# Mutations at the interface of an antibody Fv with a four helix bundle protein

The target is a four helix bundle protein from the Bacteroidota/Chlorobiota group.

Target sequence: MSSYKDLDIYQISLSLFLKTHPFTLKLPKHELYELGNQLRRSSDSVNTNIVEGYGRRSYKNDFIKFLVYSEASCLETISHLEKIKVLYPYLSQESEDLLNNYNLLGGKIHSFKEYVRSKWRC

Starting Fv: VH: EVQLVESGGGLVQPGGSLRLSCAASGFFPDVPRLNWVRQAPGKGLEWVGQIRSEIDSYTTHYAESVKGRFTISRDDSKNSLYLQMNSLKTEDTAVYYCARPGDFFGFIGYWGQGTTVTVSS VL: DIVMTQTPLSLSVTPGQPASISCKSSQSLEDSDGFTDLNWVLQKPGQSPQRLIYEVSNRASGVPDRFSGSGSGTDFTLKISRVEAEDVGVYYCMQSDSGSTFGQGTKLEIK

Backbone model:
């Protein structure tokens, strides 16, 4: 492994962020700085917490801590997408698709966190 | 779960061309590396090449034995990986496998069933 | 390119006995983060290859604990503590850090 960029969860979280960001621009204008902003921030945090955890990987417990933060940001992102799905029916299918992908990502982050807990060789 | 199915193999003359496909179930388009590996009859495994994800601009890398003749591509909307083989030689005769990462690190972990390419005059 | 050299190339083992396969790389497989990209792959007769060991010593899911990997730098070993009939096939070491390369393979047979 040459860097955090080789981690599947890094690639997935970045790819999902790059889809989520322009999706928020399809919301009504008043949501740009409300629910849209919240969604952009939480989806970015999924990815950036993985990067920060990797940067701290010499300390196993620190790595795990930031993977927990990434999981939490994943749940927050799902919560925002559920709200958008209900509030804006014209976005419901795309919101559902993103939501399903963040659910899968959350599971992968959890699995990697458990791998780090049991196998990381500090 | 994860399934990889190669297709497009067959008999072709030296100098000919052939295009292999690999269809993935449960394939997520952000898989960081997708690989082609081949095995000549009675021989060992030989890496052919790799394509990276969209985030890495679909960068490709090839073994010297195929560089300039083979092209790897992927279509993430179809969960598909491709190998375009041109200027085929008899030494390209092999079973061709697609392979993807097994877990966290982008290392090969899952293999398809393979498709057979025979290059003979 | 990194050359991977396996010894022995063929191994005949009485069931219940241990087996050991060596893999040497032409240069160190340790990256700047201290990770060593050395994997072991088994191809059973008539089957596709399957991963046994990743990053020197980690067993892949479903791999029995009688398989173990060890080594560092350029020298690596796969051990089977007690060979069983289902272990027959060809074992490859592999690196994929800077383009994938495979060892020549070690054919394991039951005596």
């Amino acid at each position: 492994m040459s860097s955090y960029k080789d981690l599947d969860i890094y690639q997935i979280s970045l790819s999902l962020f790059l889809k989520t960001h322009p999706f928020t621009l399809k919301l009504p204008k008043h949501e740009l700085y409300e629910l849209g902003n919240q969604l952009r921030r939480s989806s970015d945090s999924v990815n950036t917490n993985i990067v920060e955890g990797y940067g701290r990987r010499s300390y196993k417990n620190d790595f795990i801590k930031f993977l927990v933060y990434s999981e939490a940001s994943c749940l927050e992102t799902i919560s925002h997408l559920e709200k958008i799905k209900v509030l804006y029916p014209y976005l419901s299918q795309e919101s559902e698709d993103l939501l399903n992908n963040y659910n899968l990502l959350g599971g992968k982050i959890h699995s990697f966190k458990e791998y780090v807990r049991s196998k990381w060789r500090c | 779960e994860v399934q990889l199915v190669e297709s497009g193999g067959g008999l072709v003359q030296p100098g000919g061309s052939l295009r292999l496909s690999c269809a993935a179930s449960g394939f997520f388009p952000d898989v960081p590396r997708l690989n082609w590996v081949r095995q000549a009859p009675g021989k060992g495994l030989e890496w052919v090449g790799q394509i990276r994800s969209e985030i890495d601009s679909y960068t490709t890398h090839y073994a010297e034995s195929v560089k300039g003749r083979f092209t790897i591509s992927r279509d993430d909307s179809k969960n598909s990986l491709y190998l375009q083989m041109n200027s085929l030689k008899t030494e390209d005769t092999a079973v061709y496998y697609c392979a993807r990462p097994g877990d966290f690190f982008g290392f090969i972990g899952y293999w398809g069933q393979g498709t057979t390419v025979t290059v003979s005059s | 390119d990194i050359v991977m050299t396996q010894t022995p190339l063929s191994l005949s083992v009485t069931p219940g006995q241990p087996a050991s396969i060596s893999c040497k790389s032409s240069q160190s497989l340790e990256d700047s983060d201290g990770f060593t990209d050395l994997n072991w792959v088994l191809q059973k007769p008539g089957q596709s290859p399957q991963r046994l060991i990743y990053e020197v010593s980690n067993r892949a899911s479903g791999v029995p604990d009688r398989f173990s990997g060890s080594g560092s730098g350029t020298d690596f070993t796969l051990k089977i503590s007690r060979v069983e009939a289902e272990d027959v096939g060809v074992y490859y070491c592999m690196q994929s850090d800077s383009g994938s390369t495979f060892g020549q393979g070690t054919k394991l047979e039951i005596k």

The site comprises the target's N-terminal loop, the following helix, a patch at Y54 and R57, and the stretch from N101 to W120. Antibody residues carry HC (heavy chain) or LC (light chain), while unprefixed residues are the target's. Numbering is sequential along each chain. All structures and changes in binding are predicted, not measured. Each step mutates the template, the best design so far.

## CDR-H3 and the other binding loops

Step 1 is HC I55V + HC F104M. HC I55 rests against Q11, L14 and S15, while HC F104 contacts S111, F112 and Y115 and shares a backbone hydrogen bond with D8. The mutations are predicted to weaken binding. Valine preserves its position's contacts, but methionine retains only S111, suggesting that the missing aromatic ring is the greater cost.

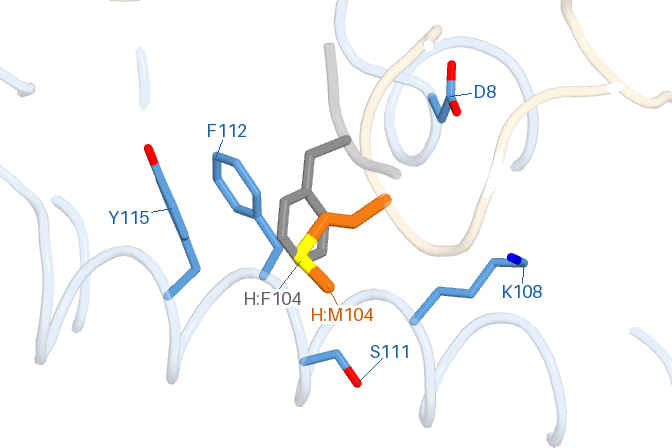
HC F104M beside D8, S111, F112 and Y115, with the old side chain gray, the new one orange and target residues blue. These views use one predicted model apiece and draw its polar contacts as dashes; the description keeps to bonds found in a majority of the models.

Step 2 is HC F104W + HC F105N + LC D33H. Besides HC F104, it alters HC F105, which lies against M1, L7, F112 and Y115, and LC D33, which hydrogen-bonds to Y54 and forms a salt bridge with R57. The variant is expected to fall far short of the template. It cannot be placed reliably, but a bulkier ring beside a polar amide may fit this hydrophobic patch poorly.

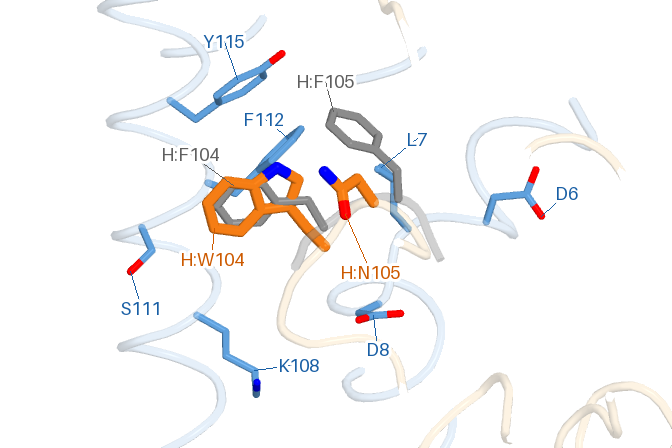
HC F104W + HC F105N with L7, D8, F112 and Y115.

Step 3 is HC G106K + LC E30L + LC D97S. HC G106 grazes D6, LC D97 grazes M1, and LC E30 has no stable contact. The combination is likely very detrimental to binding. No dependable structure emerges; one possibility is that lysine is too long for the space around the glycine.

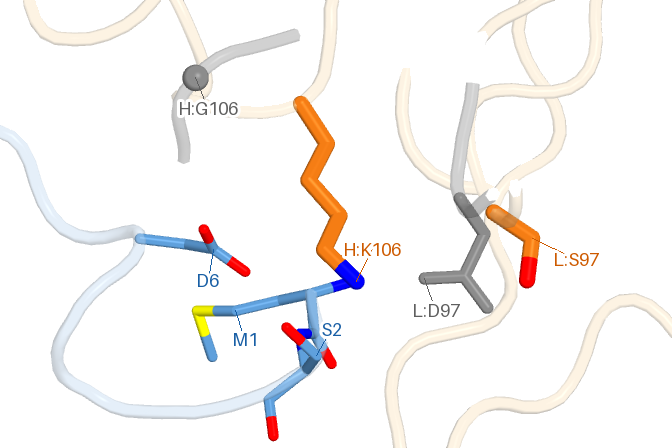
HC G106K + LC D97S, overlaid on the template's pose, near M1, S2 and D6.

## Contacts around D6, Q11, I12 and Y54

Step 4 is HC D56K + HC F107V + LC G34N. HC D56 hydrogen-bonds to Q11, LC G34 brushes R121, and HC F107 has no lasting partner. With these mutations, predicted binding drops sharply. The pose is uncertain, and either the charge reversal or altered loop shapes could be responsible.

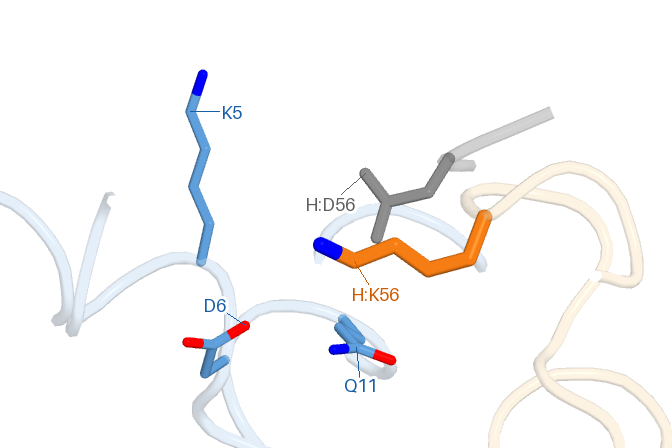
HC D56K with K5, D6 and Q11.

Step 5 is HC F28M + LC D33S + LC D97L. HC F28 covers I12 and N101, LC D33 engages Y54 and R57, and LC D97 just reaches M1. The likely result is a loss in affinity. Serine still touches Y54 but lacks the hydrogen bond and salt bridge, and neither other new residue makes steady contact. The losses at HC 28 and LC 33 may both contribute.

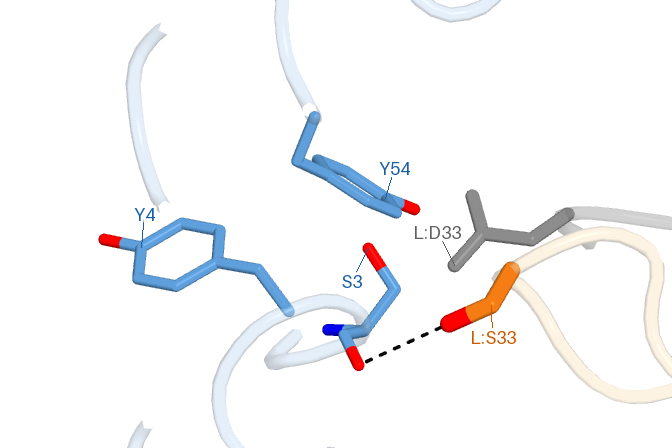
LC D33S near S3, Y4 and Y54, with the template overlaid on the new pose.

Step 6 is HC R52H + LC D33L + LC Y54N. HC R52 pairs with D6 and LC D33 with R57, while framework residue LC Y54 has no stable contact. The Fv is predicted to bind far worse. Its placement is unresolved, but removing the charges behind both salt bridges is a plausible cause.

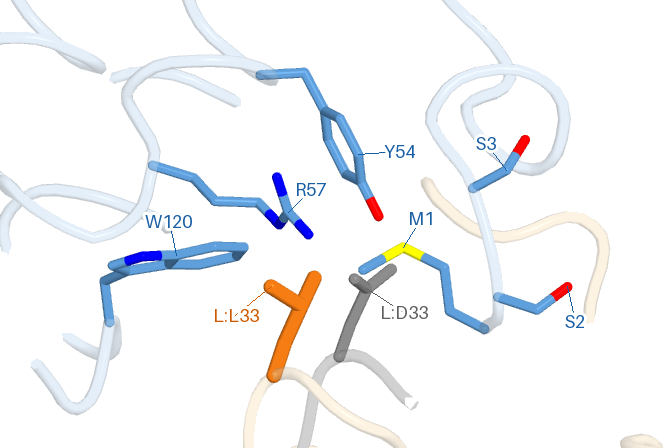
LC D33L with M1, Y54, R57 and W120.

Step 7, HC F104T + LC Y54L, replaces the ring against S111, F112 and Y115 along with the same framework tyrosine. The variant is expected to bind much more weakly than the template. There is no reliable pose, though threonine is presumably too small and polar to cover the ring's patch.

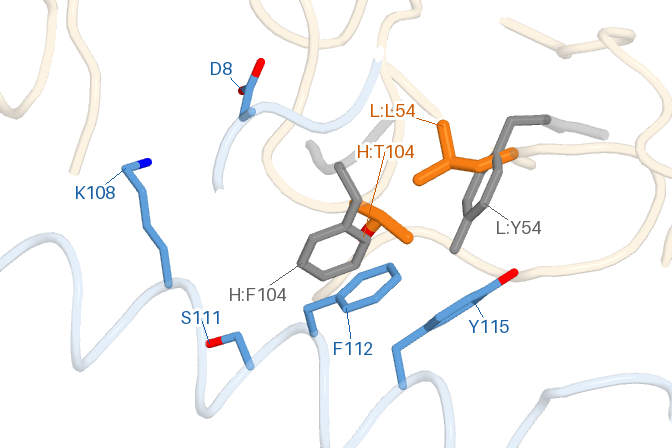
HC F104T + LC Y54L with D8, S111, F112 and Y115.

Step 8 is HC F28L + HC D30E + HC D103E. HC F28 contacts I12 and N101, while HC D30 and HC D103 skim S15 and D8, respectively. The set is likely about neutral for binding and is not kept. The pose shifts: HC E30 reaches Q11 and I12 and hydrogen-bonds to S15, and the LC gains hydrogen bonds to Y115 and M1. These gains may offset contacts lost at HC 28, HC R52 and HC D56.

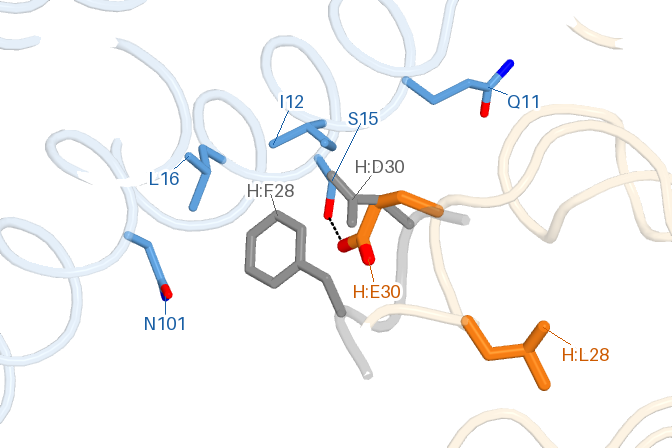
HC D30E + HC F28L with Q11, I12, S15 and N101.

Step 9, HC R33L + LC D33L, replaces salt-bridge partners of D6 and R57, respectively. Computed binding goes down steeply. No pose is trustworthy, but leucine can supply neither charge pair, which probably explains the decline.

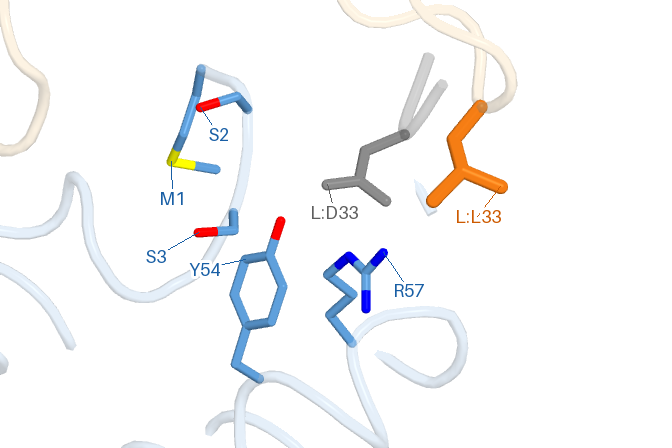
LC D33L, overlaid on the template's pose, near M1, Y54 and R57.

Step 10 is HC F28I + HC D103S + LC Y54H. Of the original residues, only HC F28, on I12 and N101, makes substantial contact. A loss in affinity is predicted. LC H54 gains Y115, but isoleucine only skims N101 and L104, HC F105 loses M1 and F112, and LC D31 loses its hydrogen bond to M1. Looser packing appears to outweigh the gain.

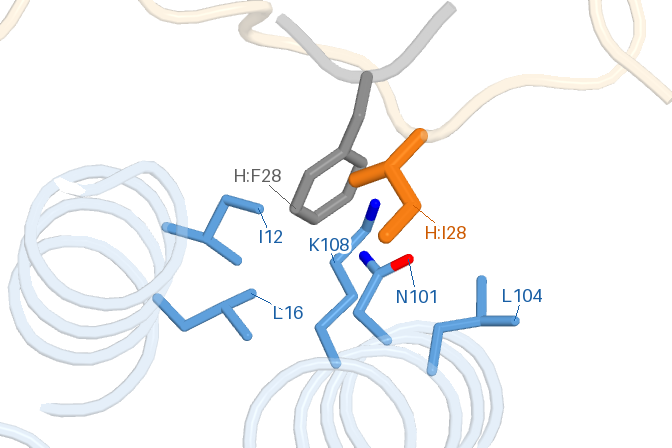
HC F28I with I12, L16, N101 and L104.

## CDR-H2 and the target's N terminus

Step 11 is HC D56E + LC V56A. HC D56 hydrogen-bonds to Q11, and LC V56 has no steady partner. The pair improves predicted binding, and this variant becomes the template. Glutamate keeps the bond and LC N58 gains K119, although the HC R52 salt bridge and the contact of LC F35 with M1 disappear. These exchanges do not clearly explain the gain.

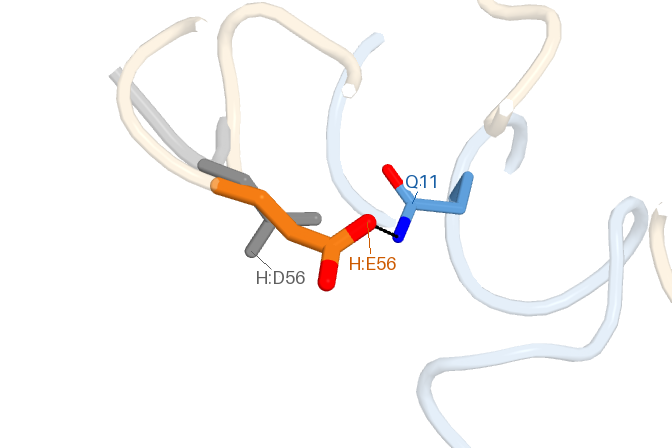
HC D56E beside Q11.

Step 12 is HC L34M + HC G106P + LC D31N. HC L34 has no stable contact, HC G106 grazes D6, and LC D31 hydrogen-bonds to the M1 backbone. The variant is expected to far surpass the template and replaces it. Proline settles against D6 and asparagine keeps the M1 bond, though HC D30 and HC P32 lose contacts. Proline may stiffen CDR-H3 in a suitable shape, but its contribution cannot be separated from the others.

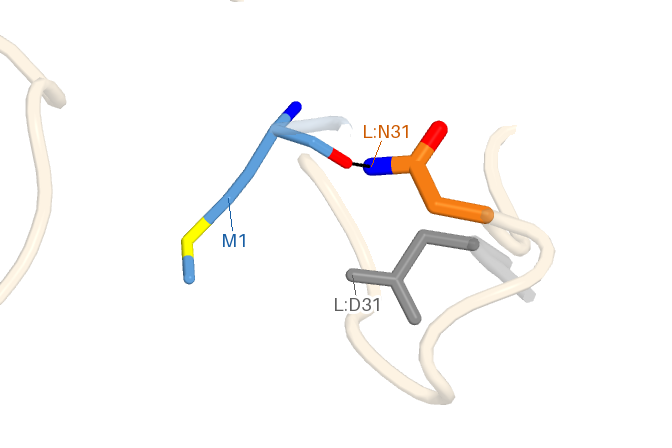
LC D31N beside M1.

## CDR-L1, CDR-L3 and the HC loops

Step 13 is HC S53K + LC D33V, at residues that hydrogen-bond to Q11 and Y54, respectively. It is likely strongly detrimental to binding. The complex cannot be modelled with confidence; valine's side chain cannot hydrogen-bond, and lysine may crowd Q11.

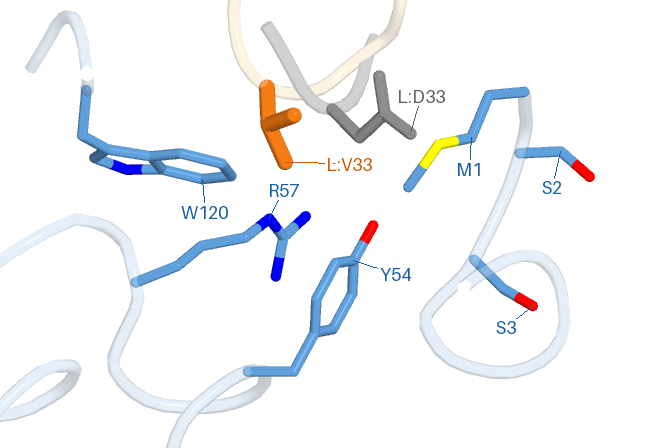
LC D33V, overlaid on the template's pose, near Y54, R57 and W120.

Step 14 is HC F28L + LC D33F + LC D37A. HC F28 now rests on I12 and L104, LC D33 bonds to Y54, and LC D37 has no steady contact. Predicted binding goes down. LC F33 meets S3, L7, Y54 and W120, while HC L28 only brushes N101 and L104. The added packing apparently cannot repay the lost hydrogen bond and HC ring.

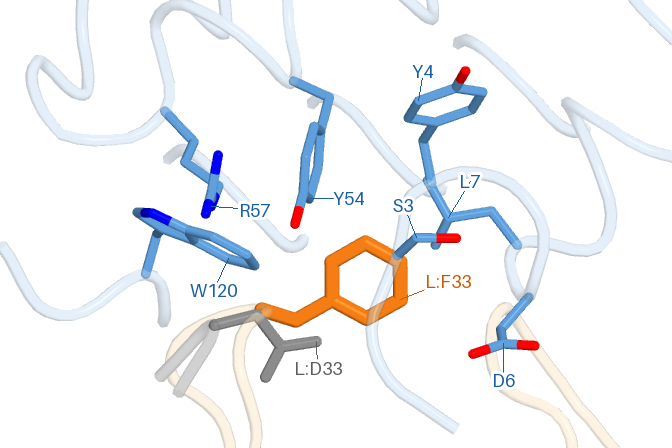
LC D33F with S3, L7, Y54 and W120.

Step 15 is HC P32A + LC D97I + LC G99Y. LC D97 lightly touches M1, and the others have no stable partner. A gain in affinity is predicted, and the mutations are kept. Contacts are essentially unchanged and do not explain the result.

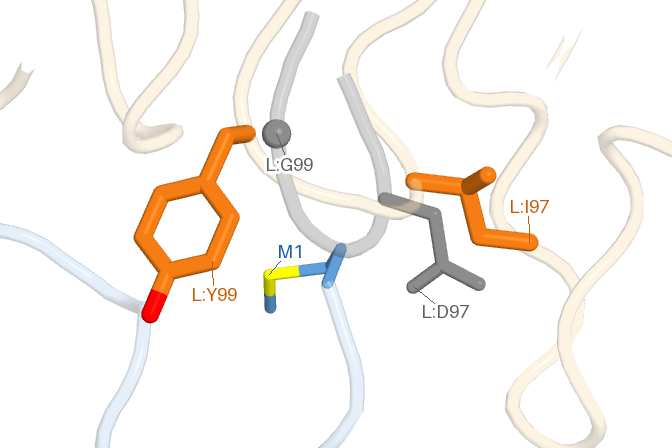
LC D97I + LC G99Y with M1.

## The whole interface

The best design carries HC P32A + HC L34M + HC D56E + HC G106P + LC D31N + LC V56A + LC D97I + LC G99Y. It is predicted to bind far better than the starting Fv, with a confidently modelled interface.

Final Fv: VH: EVQLVESGGGLVQPGGSLRLSCAASGFFPDVARMNWVRQAPGKGLEWVGQIRSEIESYTTHYAESVKGRFTISRDDSKNSLYLQMNSLKTEDTAVYYCARPGDFFPFIGYWGQGTTVTVSS VL: DIVMTQTPLSLSVTPGQPASISCKSSQSLENSDGFTDLNWVLQKPGQSPQRLIYEASNRASGVPDRFSGSGSGTDFTLKISRVEAEDVGVYYCMQSISYSTFGQGTKLEIK

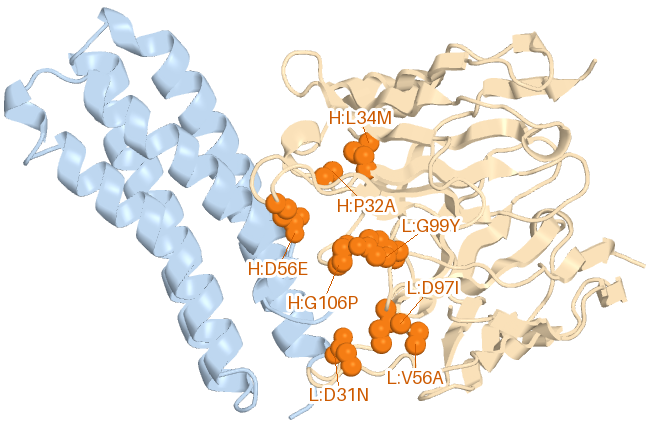
The final complex, with the target pale blue, the Fv pale orange and side chains that differ from the start as orange spheres.

No mutation is tested alone, so preferences at single positions are inferences. The predictions favor phenylalanine on the hydrophobic patches: HC F104 on F112 and Y115, HC F105 on M1, L7 and Y115, and HC F28 on I12, L16 and L104. They also favor complementary charges, with HC R33 facing D6 and LC D33 facing R57 and bonding to Y54. The best-performing combination adds glutamate at HC 56 near Q11, proline at HC 106 against M1 and D6, and asparagine at LC 31 bonding to the M1 backbone.

The predictions disfavor combinations that replace those phenylalanines, remove the LC D33 carboxylate, or put lysine at HC 53, HC 56 or HC 106. The predicted gains come from changes around these aromatic and charged anchors that leave the anchors themselves intact.